# Substitutions in a nanobody against a DUF2283 protein

The target is a DUF2283 domain-containing protein from Actinomycetes, possibly just one domain of it. The site spans several strands and neighbouring loops, mixing acidic, polar and nonpolar residues. The binder is a 124-residue nanobody.

Target sequence: MKITYDAEADAAYIQVVSAIGPGQAAEQIHSIATPGDKGEISLDFDSEGRLLGVEVLRAGDVLPAEVLAAAESPTGA

Starting nanobody: QVQLQESGGGLVQAGGSLRLSCAASEHTFSTRATGWFRQAPGKEREFVAAISRSGGSTYYADSVKGRFTISRDNAKRTQYLQMSSLKPEDTAVYYCAADRSAYGFGGESFYDYWGQGTQVTVSS

Structure prediction before any mutation:
Amino acid sequence: MKITYDAEADAAYIQVVSAIGPGQAAEQIHSIATPGDKGEISLDFDSEGRLLGVEVLRAGDVLPAEVLAAAESPTGA
Amino acid sequence: QVQLQESGGGLVQAGGSLRLSCAASEHTFSTRATGWFRQAPGKEREFVAAISRSGGSTYYADSVKGRFTISRDNAKRTQYLQMSSLKPEDTAVYYCAADRSAYGFGGESFYDYWGQGTQVTVSS
Repeated sequence: MKITYDAEADAAYIQVVSAIGPGQAAEQIHSIATPGDKGEISLDFDSEGRLLGVEVLRAGDVLPAEVLAAAESPTGA
Repeated sequence: QVQLQESGGGLVQAGGSLRLSCAASEHTFSTRATGWFRQAPGKEREFVAAISRSGGSTYYADSVKGRFTISRDNAKRTQYLQMSSLKPEDTAVYYCAADRSAYGFGGESFYDYWGQGTQVTVSS
């Protein structure tokens, strides 16, 4: 399980599986407001309805600071 | 309202090269992965390439791997598709599209903004 944080987009991705290929996410439940309307969550599923990962928008206001600090950069290894 | 605009299409001989550009509004570009799709006459629209918002991840259809390169310039709010070793079967209308997600893992249904398309014709 791995967390990536794109600070310029303020978007984090919580990856449930080890790798996600292009188009592997076939279905999405999106626009899930967090408490206090501080951000949004999207859930990505494969074609069999299995959860691949979770995207967090406005993640700086939704995820704990220590989680964001430990997250990987999208441009780094 | 026009949020994405393709340019750079045209007629090219087989084996040639062409570079497509897509200008985007800040709202459509700054938080989103972007991609290219194409549609040949009488066929369904198909995925060509995508690039994550950061530019750190790129994805390609098998039919174009090694020949096409997607890139983006976030300061100019523009993505590019460099097409090389073009074949007649690459003839299509090419569409720029923007993903709801920053990361680019989704299929066509994740893309909610679309350009008008630009024609690419590859003659033999």

Numbering is sequential along each chain, without an antibody scheme. All structures and outcomes here come from computation, and no affinity is measured. A script chooses the substitutions, applying them to the best design so far, against which each candidate is judged.

## Candidate 1: S101G and F105M

In the binder's CDR3, Ser101 hydrogen-bonds to target Glu55. Binder Phe105 rests against target Tyr13 and Ile20, while its backbone hydrogen-bonds to that of Gly23, Gln24 and Ala25. The predicted affinity for S101G with F105M declines from the starting design.

Gly101 only grazes Glu55. Met105 keeps the Tyr13 and Ile20 contacts but loses the backbone bonds. Either loss could contribute.

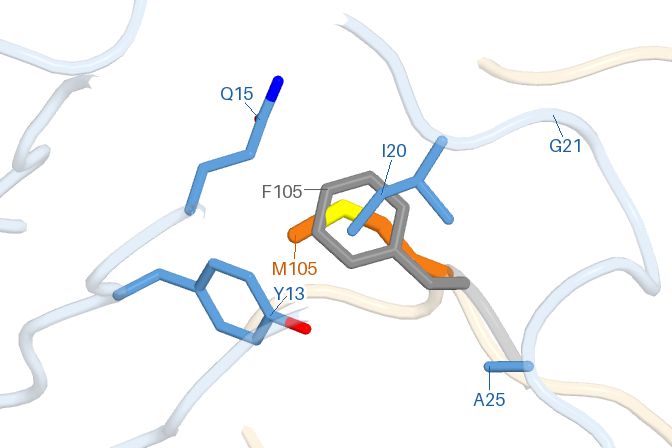
F105M near target Tyr13, Ile20 and Ala25, with the old side chain gray, the new one orange and target residues blue. Only one of the repeated predictions is pictured each time, with dashes for its possible hydrogen bonds; the discussion ignores those that don't recur across predictions.

## Candidate 2: F105M

F105M alone replaces the ring lying against target Tyr13 and Ile20 with a flexible chain. Computed binding affinity turns out lower.

Methionine again reaches both residues without the backbone bonds to target Gly23, Gln24 and Ala25. In this version of CDR3, it seems to hold the backbone less well in place.

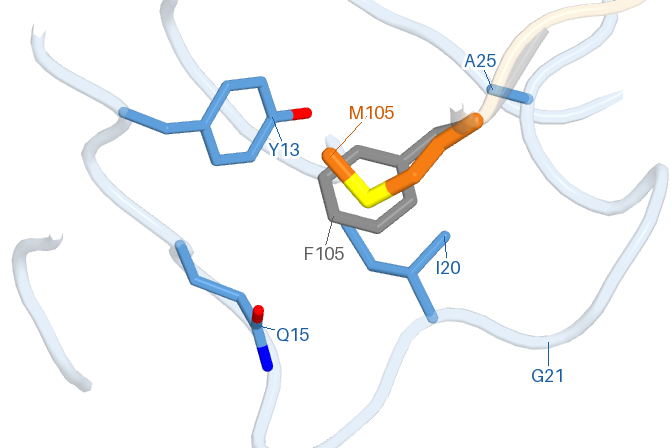
F105M beside target Tyr13, Ile20, Gly21 and Ala25.

## Candidate 3: S101G

S101G alone removes the binder side chain at the hydrogen bond to target Glu55. The variant is predicted to be far less able to bind.

No reliable binding arrangement emerges. Glycine may loosen CDR3, though the contacts do not explain why it does more harm alone than with F105M.

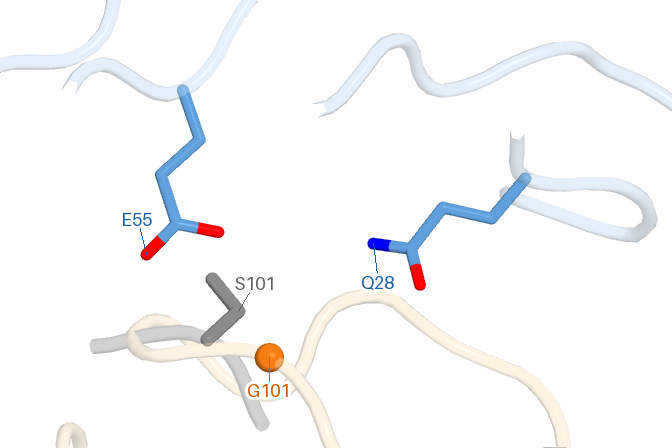
S101G with target Gln28 and Glu55.

## Candidate 4: Y103D

Binder Tyr103, in CDR3, lies against target Thr4, Ala11, Ala12, Tyr13 and Glu55, and hydrogen-bonds to the backbone of Asp6 and Ala11. With Y103D, expected affinity drops steeply.

The complex cannot be modelled with confidence. Aspartate is probably too short to fill this space, and it brings negative charge near the target's acidic Asp6 and Glu55.

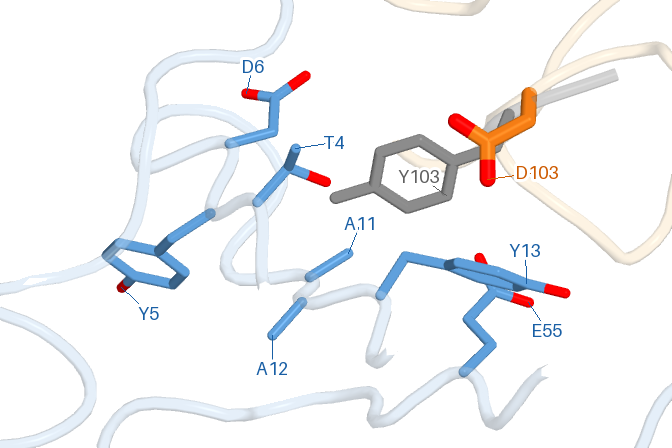
Y103D among target Thr4, Asp6, Ala11, Tyr13 and Glu55.

## Candidate 5: Y103R

Y103R puts a long, positive side chain in place of the same ring between target Ala11, Tyr13 and Glu55. Modelled affinity comes out lower.

Arg103 hydrogen-bonds to target Thr4 and touches Tyr13, but loses tyrosine's other contacts. Binder Ser54 leaves target Pro74, and binder Phe105 trades its backbone bonds with target Gln24 and Ala25 for side contact with Ala25. Shape appears to matter more here than a complementary charge.

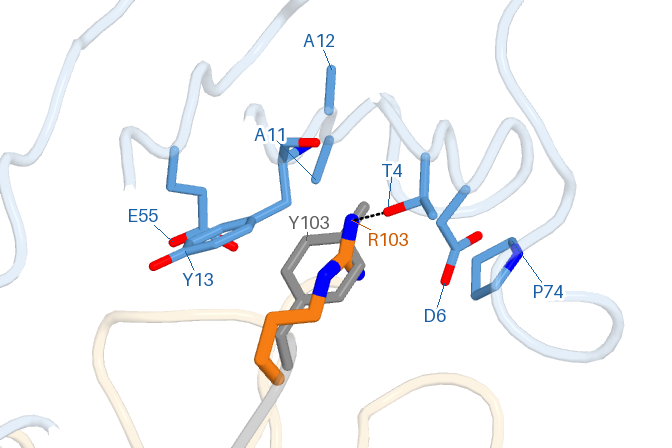
Y103R with target Thr4, Ala11, Tyr13 and Glu55.

## Candidate 6: S101G and G104A

Binder Ser101 bonds to target Glu55, and binder Gly104, also in CDR3, just brushes target Pro22. The S101G and G104A variant is predicted to be better able to bind.

Gly101 has little contact with Glu55, and Ala104 has no consistent target partner, so new contacts do not explain the gain. Since S101G alone fares so poorly, Ala104 makes the difference in that setting, perhaps by restricting the loop's flexibility. Both substitutions are carried forward.

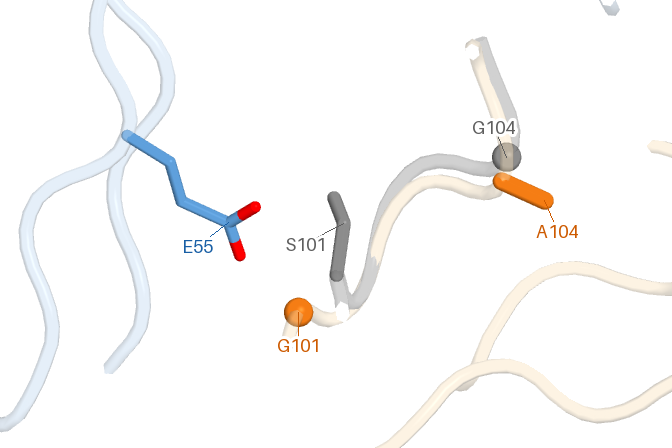
S101G and G104A, with target Glu55.

## Candidate 7: S54Y and Y103V

Binder Ser54, in CDR2, touches target Pro74, while binder Tyr103 keeps its contacts around target Ala11 and Tyr13. For S54Y with Y103V, predicted affinity falls far below the best design so far.

The binder has no dependable placement. Valine may leave the tyrosine's space underfilled, or Tyr54 may crowd Pro74; the effects cannot be separated.

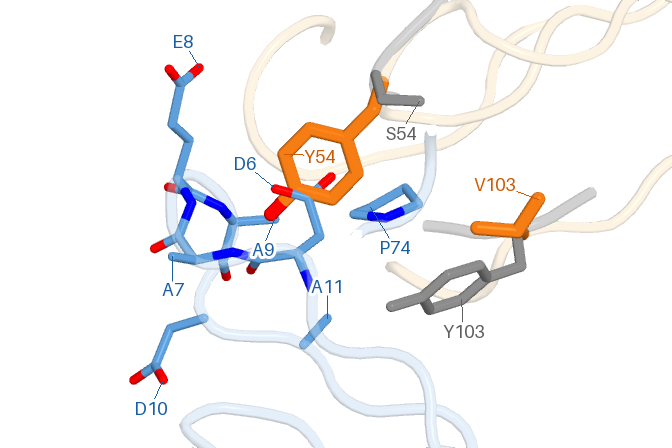
S54Y and Y103V laid onto the earlier design's pose, near target Asp6, Ala11 and Pro74.

## Candidate 8: Y103M

Y103M offers a flexible, nonpolar replacement for the tyrosine that bonds to the backbone of target Asp6 and Ala11. Computed affinity is lower.

Met103 retains only the contact with target Tyr13. Hydrophobicity alone apparently cannot replace a flat ring with a hydroxyl at its tip.

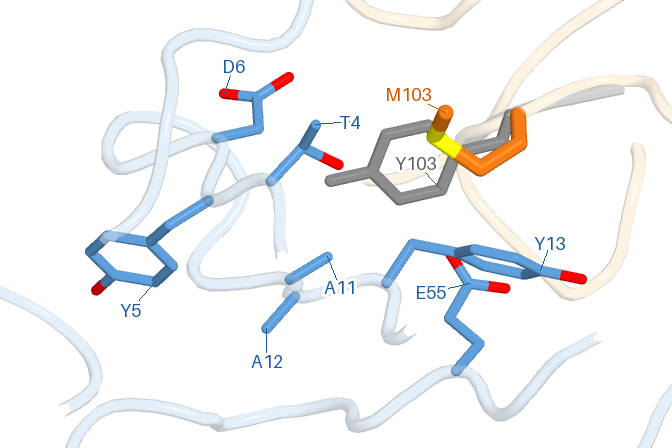
Y103M near target Asp6, Ala11, Tyr13 and Glu55.

## Candidate 9: G106M

Binder Gly106, in CDR3, lightly touches target Gly23 and Ala25. G106M is expected to leave the binder much less able to bind.

The modelled complex becomes uncertain. There may be no room for a side chain so near the target loop, or CDR3 may need a bend that favors glycine.

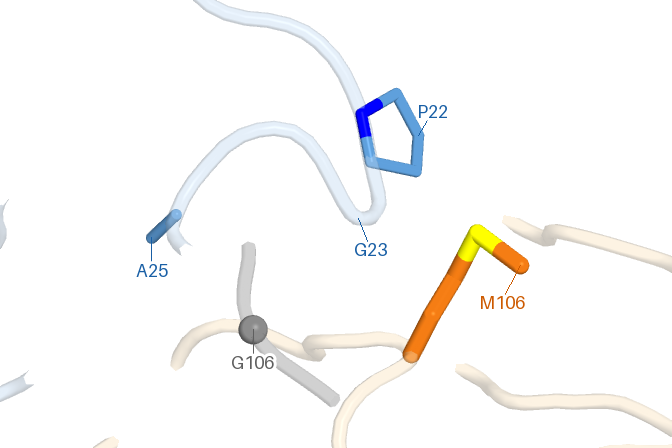
G106M laid onto the earlier design's pose, beside target Pro22, Gly23 and Ala25.

## Candidate 10: Y59P

Binder Tyr59, in CDR2, leans against target Pro22. Predicted affinity with Y59P shows a large decline.

No convincing complex results. Proline removes an aromatic surface well suited to the target's proline ring, and it may also distort the binder's backbone.

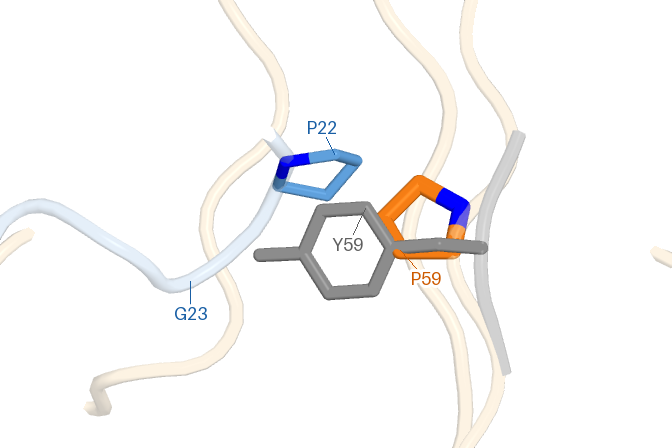
Y59P laid onto the earlier design's pose, near target Pro22 and Gly23.

## Candidate 11: F110Y

Binder Phe110, in CDR3, covers target Ala25, Ala26, Glu27, Gln28 and Asp44. Modelled affinity following F110Y turns out far lower.

The binder's position is no longer well defined. The only addition is a hydroxyl, which suggests a snug space with no suitable place for a polar tip.

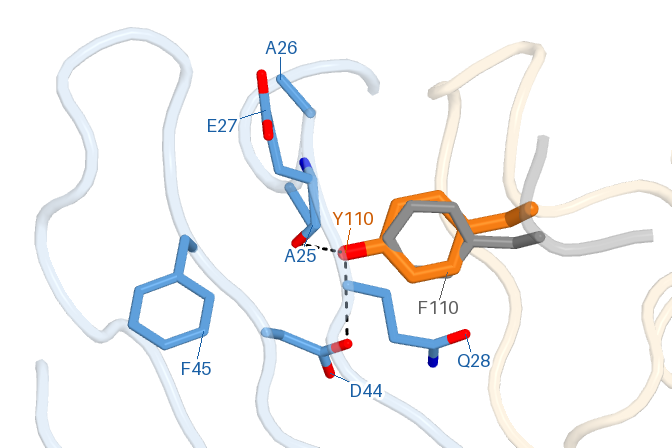
F110Y with target Ala25, Ala26, Glu27, Gln28 and Asp44.

## Candidate 12: R53W and Y103F

In the best design so far, CDR2's Arg53 forms salt bridges with target Asp6 and Glu8 and touches Ala9. Binder Tyr103 bonds to the backbone of target Asp6 and Ala11. The R53W and Y103F variant is predicted to bind less well.

Trp53 lies against Glu8 and Ala9 without salt bridges. Phe103 keeps all the ring's packing but loses the hydrogen bonds, and binder Phe47 gains contact with target Pro22. Either polar loss could account for the decline.

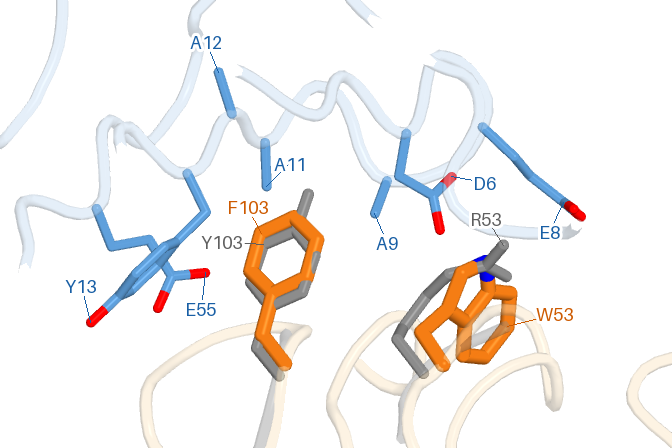
R53W and Y103F with target Asp6, Glu8, Ala9, Ala11 and Tyr13.

## Candidate 13: F105Y and F110W

Binder Phe105 meets target Tyr13 and Ile20, with backbone bonds now to Gly23 and Ala25. Binder Phe110 covers target Ala25 through Gln28, plus Asp44. Expected affinity for F105Y with F110W declines sharply.

No trustworthy arrangement is found. Both side chains grow and may crowd the interface, but neither can be blamed individually.

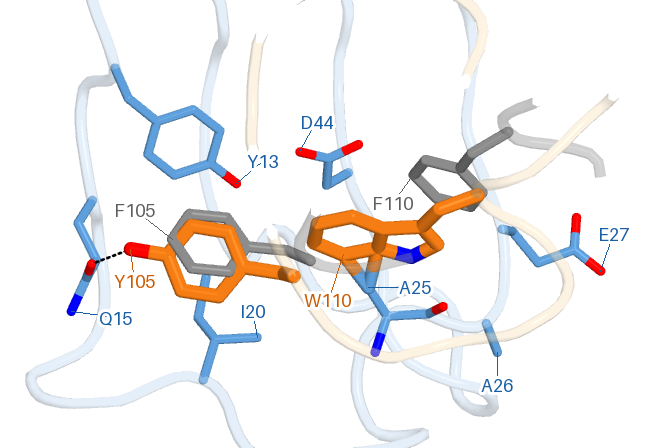
F105Y and F110W near target Tyr13, Ile20, Ala25, Glu27 and Asp44.

## Candidate 14: R53K

R53K keeps the positive charge that pairs with target Asp6 and Glu8, beside Ala9. Computed affinity turns out much lower.

The binder cannot be placed reliably. Lysine lacks arginine's broad, flat end, which can engage both acids. Uncharged tryptophan preserved a complex in candidate 12, so a flat surface may matter alongside charge.

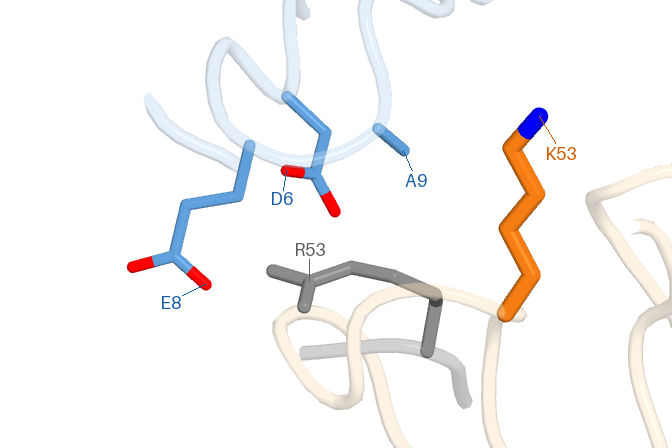
R53K facing target Asp6, Glu8 and Ala9.

## Candidate 15: S54E and R100K

Binder Ser54 touches target Pro74. CDR3's Arg100 hydrogen-bonds to target Gln28 and His30 and rests against the latter. The S54E and R100K variant is predicted to be far less able to bind.

Its binding geometry is unresolved. Glu54 adds negative charge near an acidic surface, and Lys100 may not reproduce arginine's bonds. Either could be responsible.

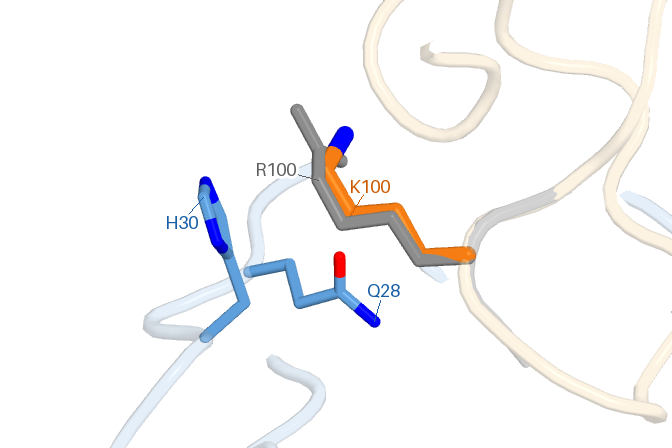
R100K laid onto the earlier design's pose, with target Gln28 and His30.

## Candidate 16: F105M

F105M is now made alongside binder Gly101 and Ala104. The outgoing phenylalanine contacts target Tyr13 and Ile20, with backbone bonds to Gly23 and Ala25. Predicted affinity improves on the best design so far.

Met105 keeps these contacts, reaches target Gly21 and restores the backbone bond to Gln24. Target Gly23 gains a backbone bond with binder Ala104 and a contact with binder Tyr59, although binder Tyr103 loses target Thr4. This candidate differs from candidate 1 only by Ala104, which plausibly shapes CDR3 so that methionine fits without disrupting the backbone pairing. F105M is carried forward.

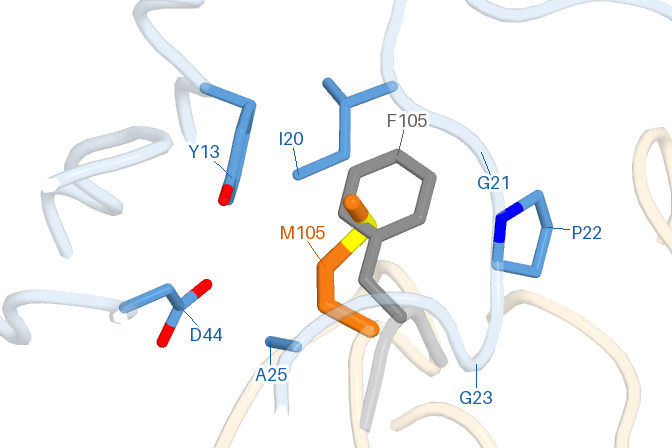
F105M with target Tyr13, Ile20, Gly21, Gly23 and Ala25.

## Candidate 17: S54Y and S57N

In CDR2, Ser54 contacts target Pro74 and Ser57 skims target Pro22. Modelled affinity following S54Y and S57N is far lower.

The prediction settles on no clear complex. Every candidate that enlarges Ser54 fares poorly, hinting at limited room, but each also carries another substitution.

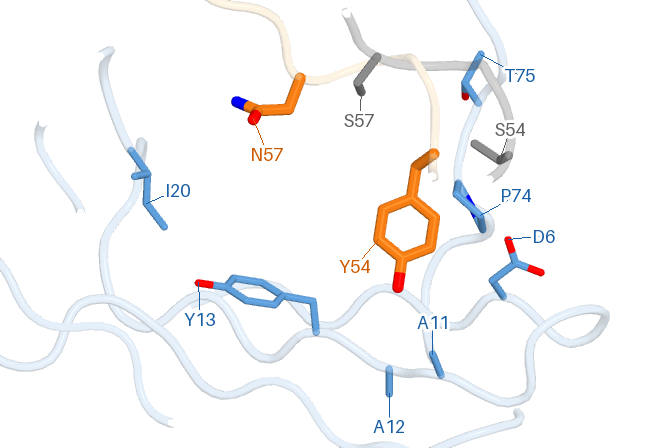
S54Y and S57N, with target Asp6, Ile20, Pro74 and Thr75.

## Candidate 18: G106S

G106S adds a small polar side chain where binder Gly106 brushes target Gly23 and Ala25. The variant is expected to be much less able to bind.

Again there is no credible placement. With serine faring as poorly as methionine, this position probably needs glycine's minimal size or backbone freedom.

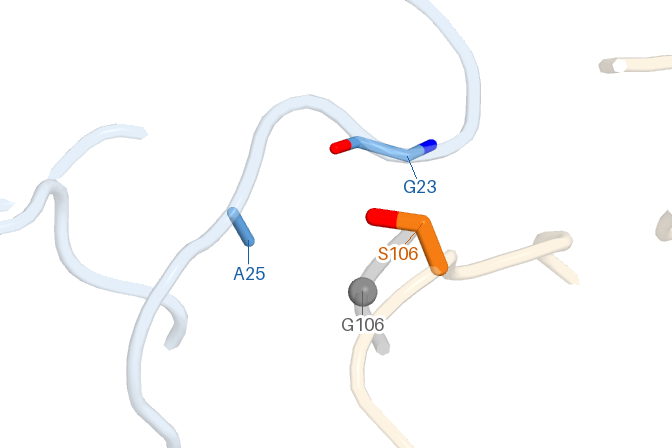
G106S laid onto the earlier design's pose, next to target Gly23 and Ala25.

## The final design

The best design overall is candidate 16, carrying S101G, G104A and F105M. Its interface is confidently modelled, and it is predicted to bind far better than the starting nanobody.

Final sequence: QVQLQESGGGLVQAGGSLRLSCAASEHTFSTRATGWFRQAPGKEREFVAAISRSGGSTYYADSVKGRFTISRDNAKRTQYLQMSSLKPEDTAVYYCAADRGAYAMGGESFYDYWGQGTQVTVSS

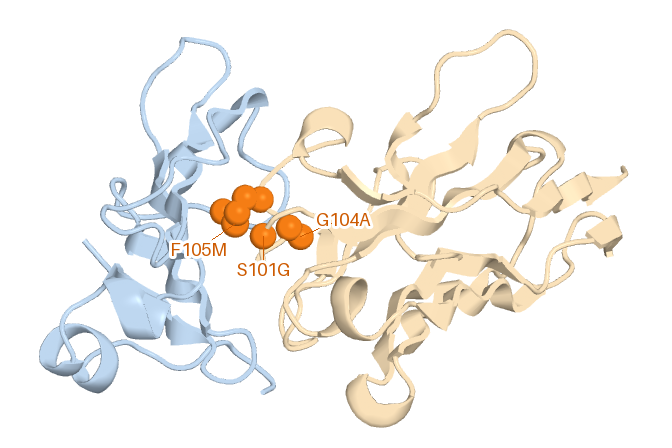
The whole final complex, with the target pale blue, the binder pale orange and side chains that differ from the start as orange spheres.

## What this target wants from a binder

The predictions favor an interface carried mainly by CDR3. Binder position 103 is best as tyrosine, with its ring against target Ala11, Ala12, Tyr13 and Glu55 and hydrogen bonds to the backbone of Asp6 and Ala11. Position 110 suits phenylalanine over target Ala25 through Gln28. Position 105 suits a nonpolar side chain against target Tyr13 and Ile20, provided the binder's backbone can pair with target Gly23 through Ala25. Methionine is preferred there only with binder Gly101 and Ala104 in place, and Gly101 helps only in designs containing Ala104.

Around this core, the models favor binder Arg53 against target Asp6 and Glu8, Tyr59 against target Pro22, and glycine at binder position 106. Binder Arg100 and Ser54 also appear worth keeping, though neither is tested alone.

The predictions argue against any side chain at binder position 106, non-aromatic residues at 103, a hydroxyl on the ring at 110, lysine at 53 and proline at 59. They also favor judging CDR3 substitutions together, since the same change can hurt in one version of the loop and help in another.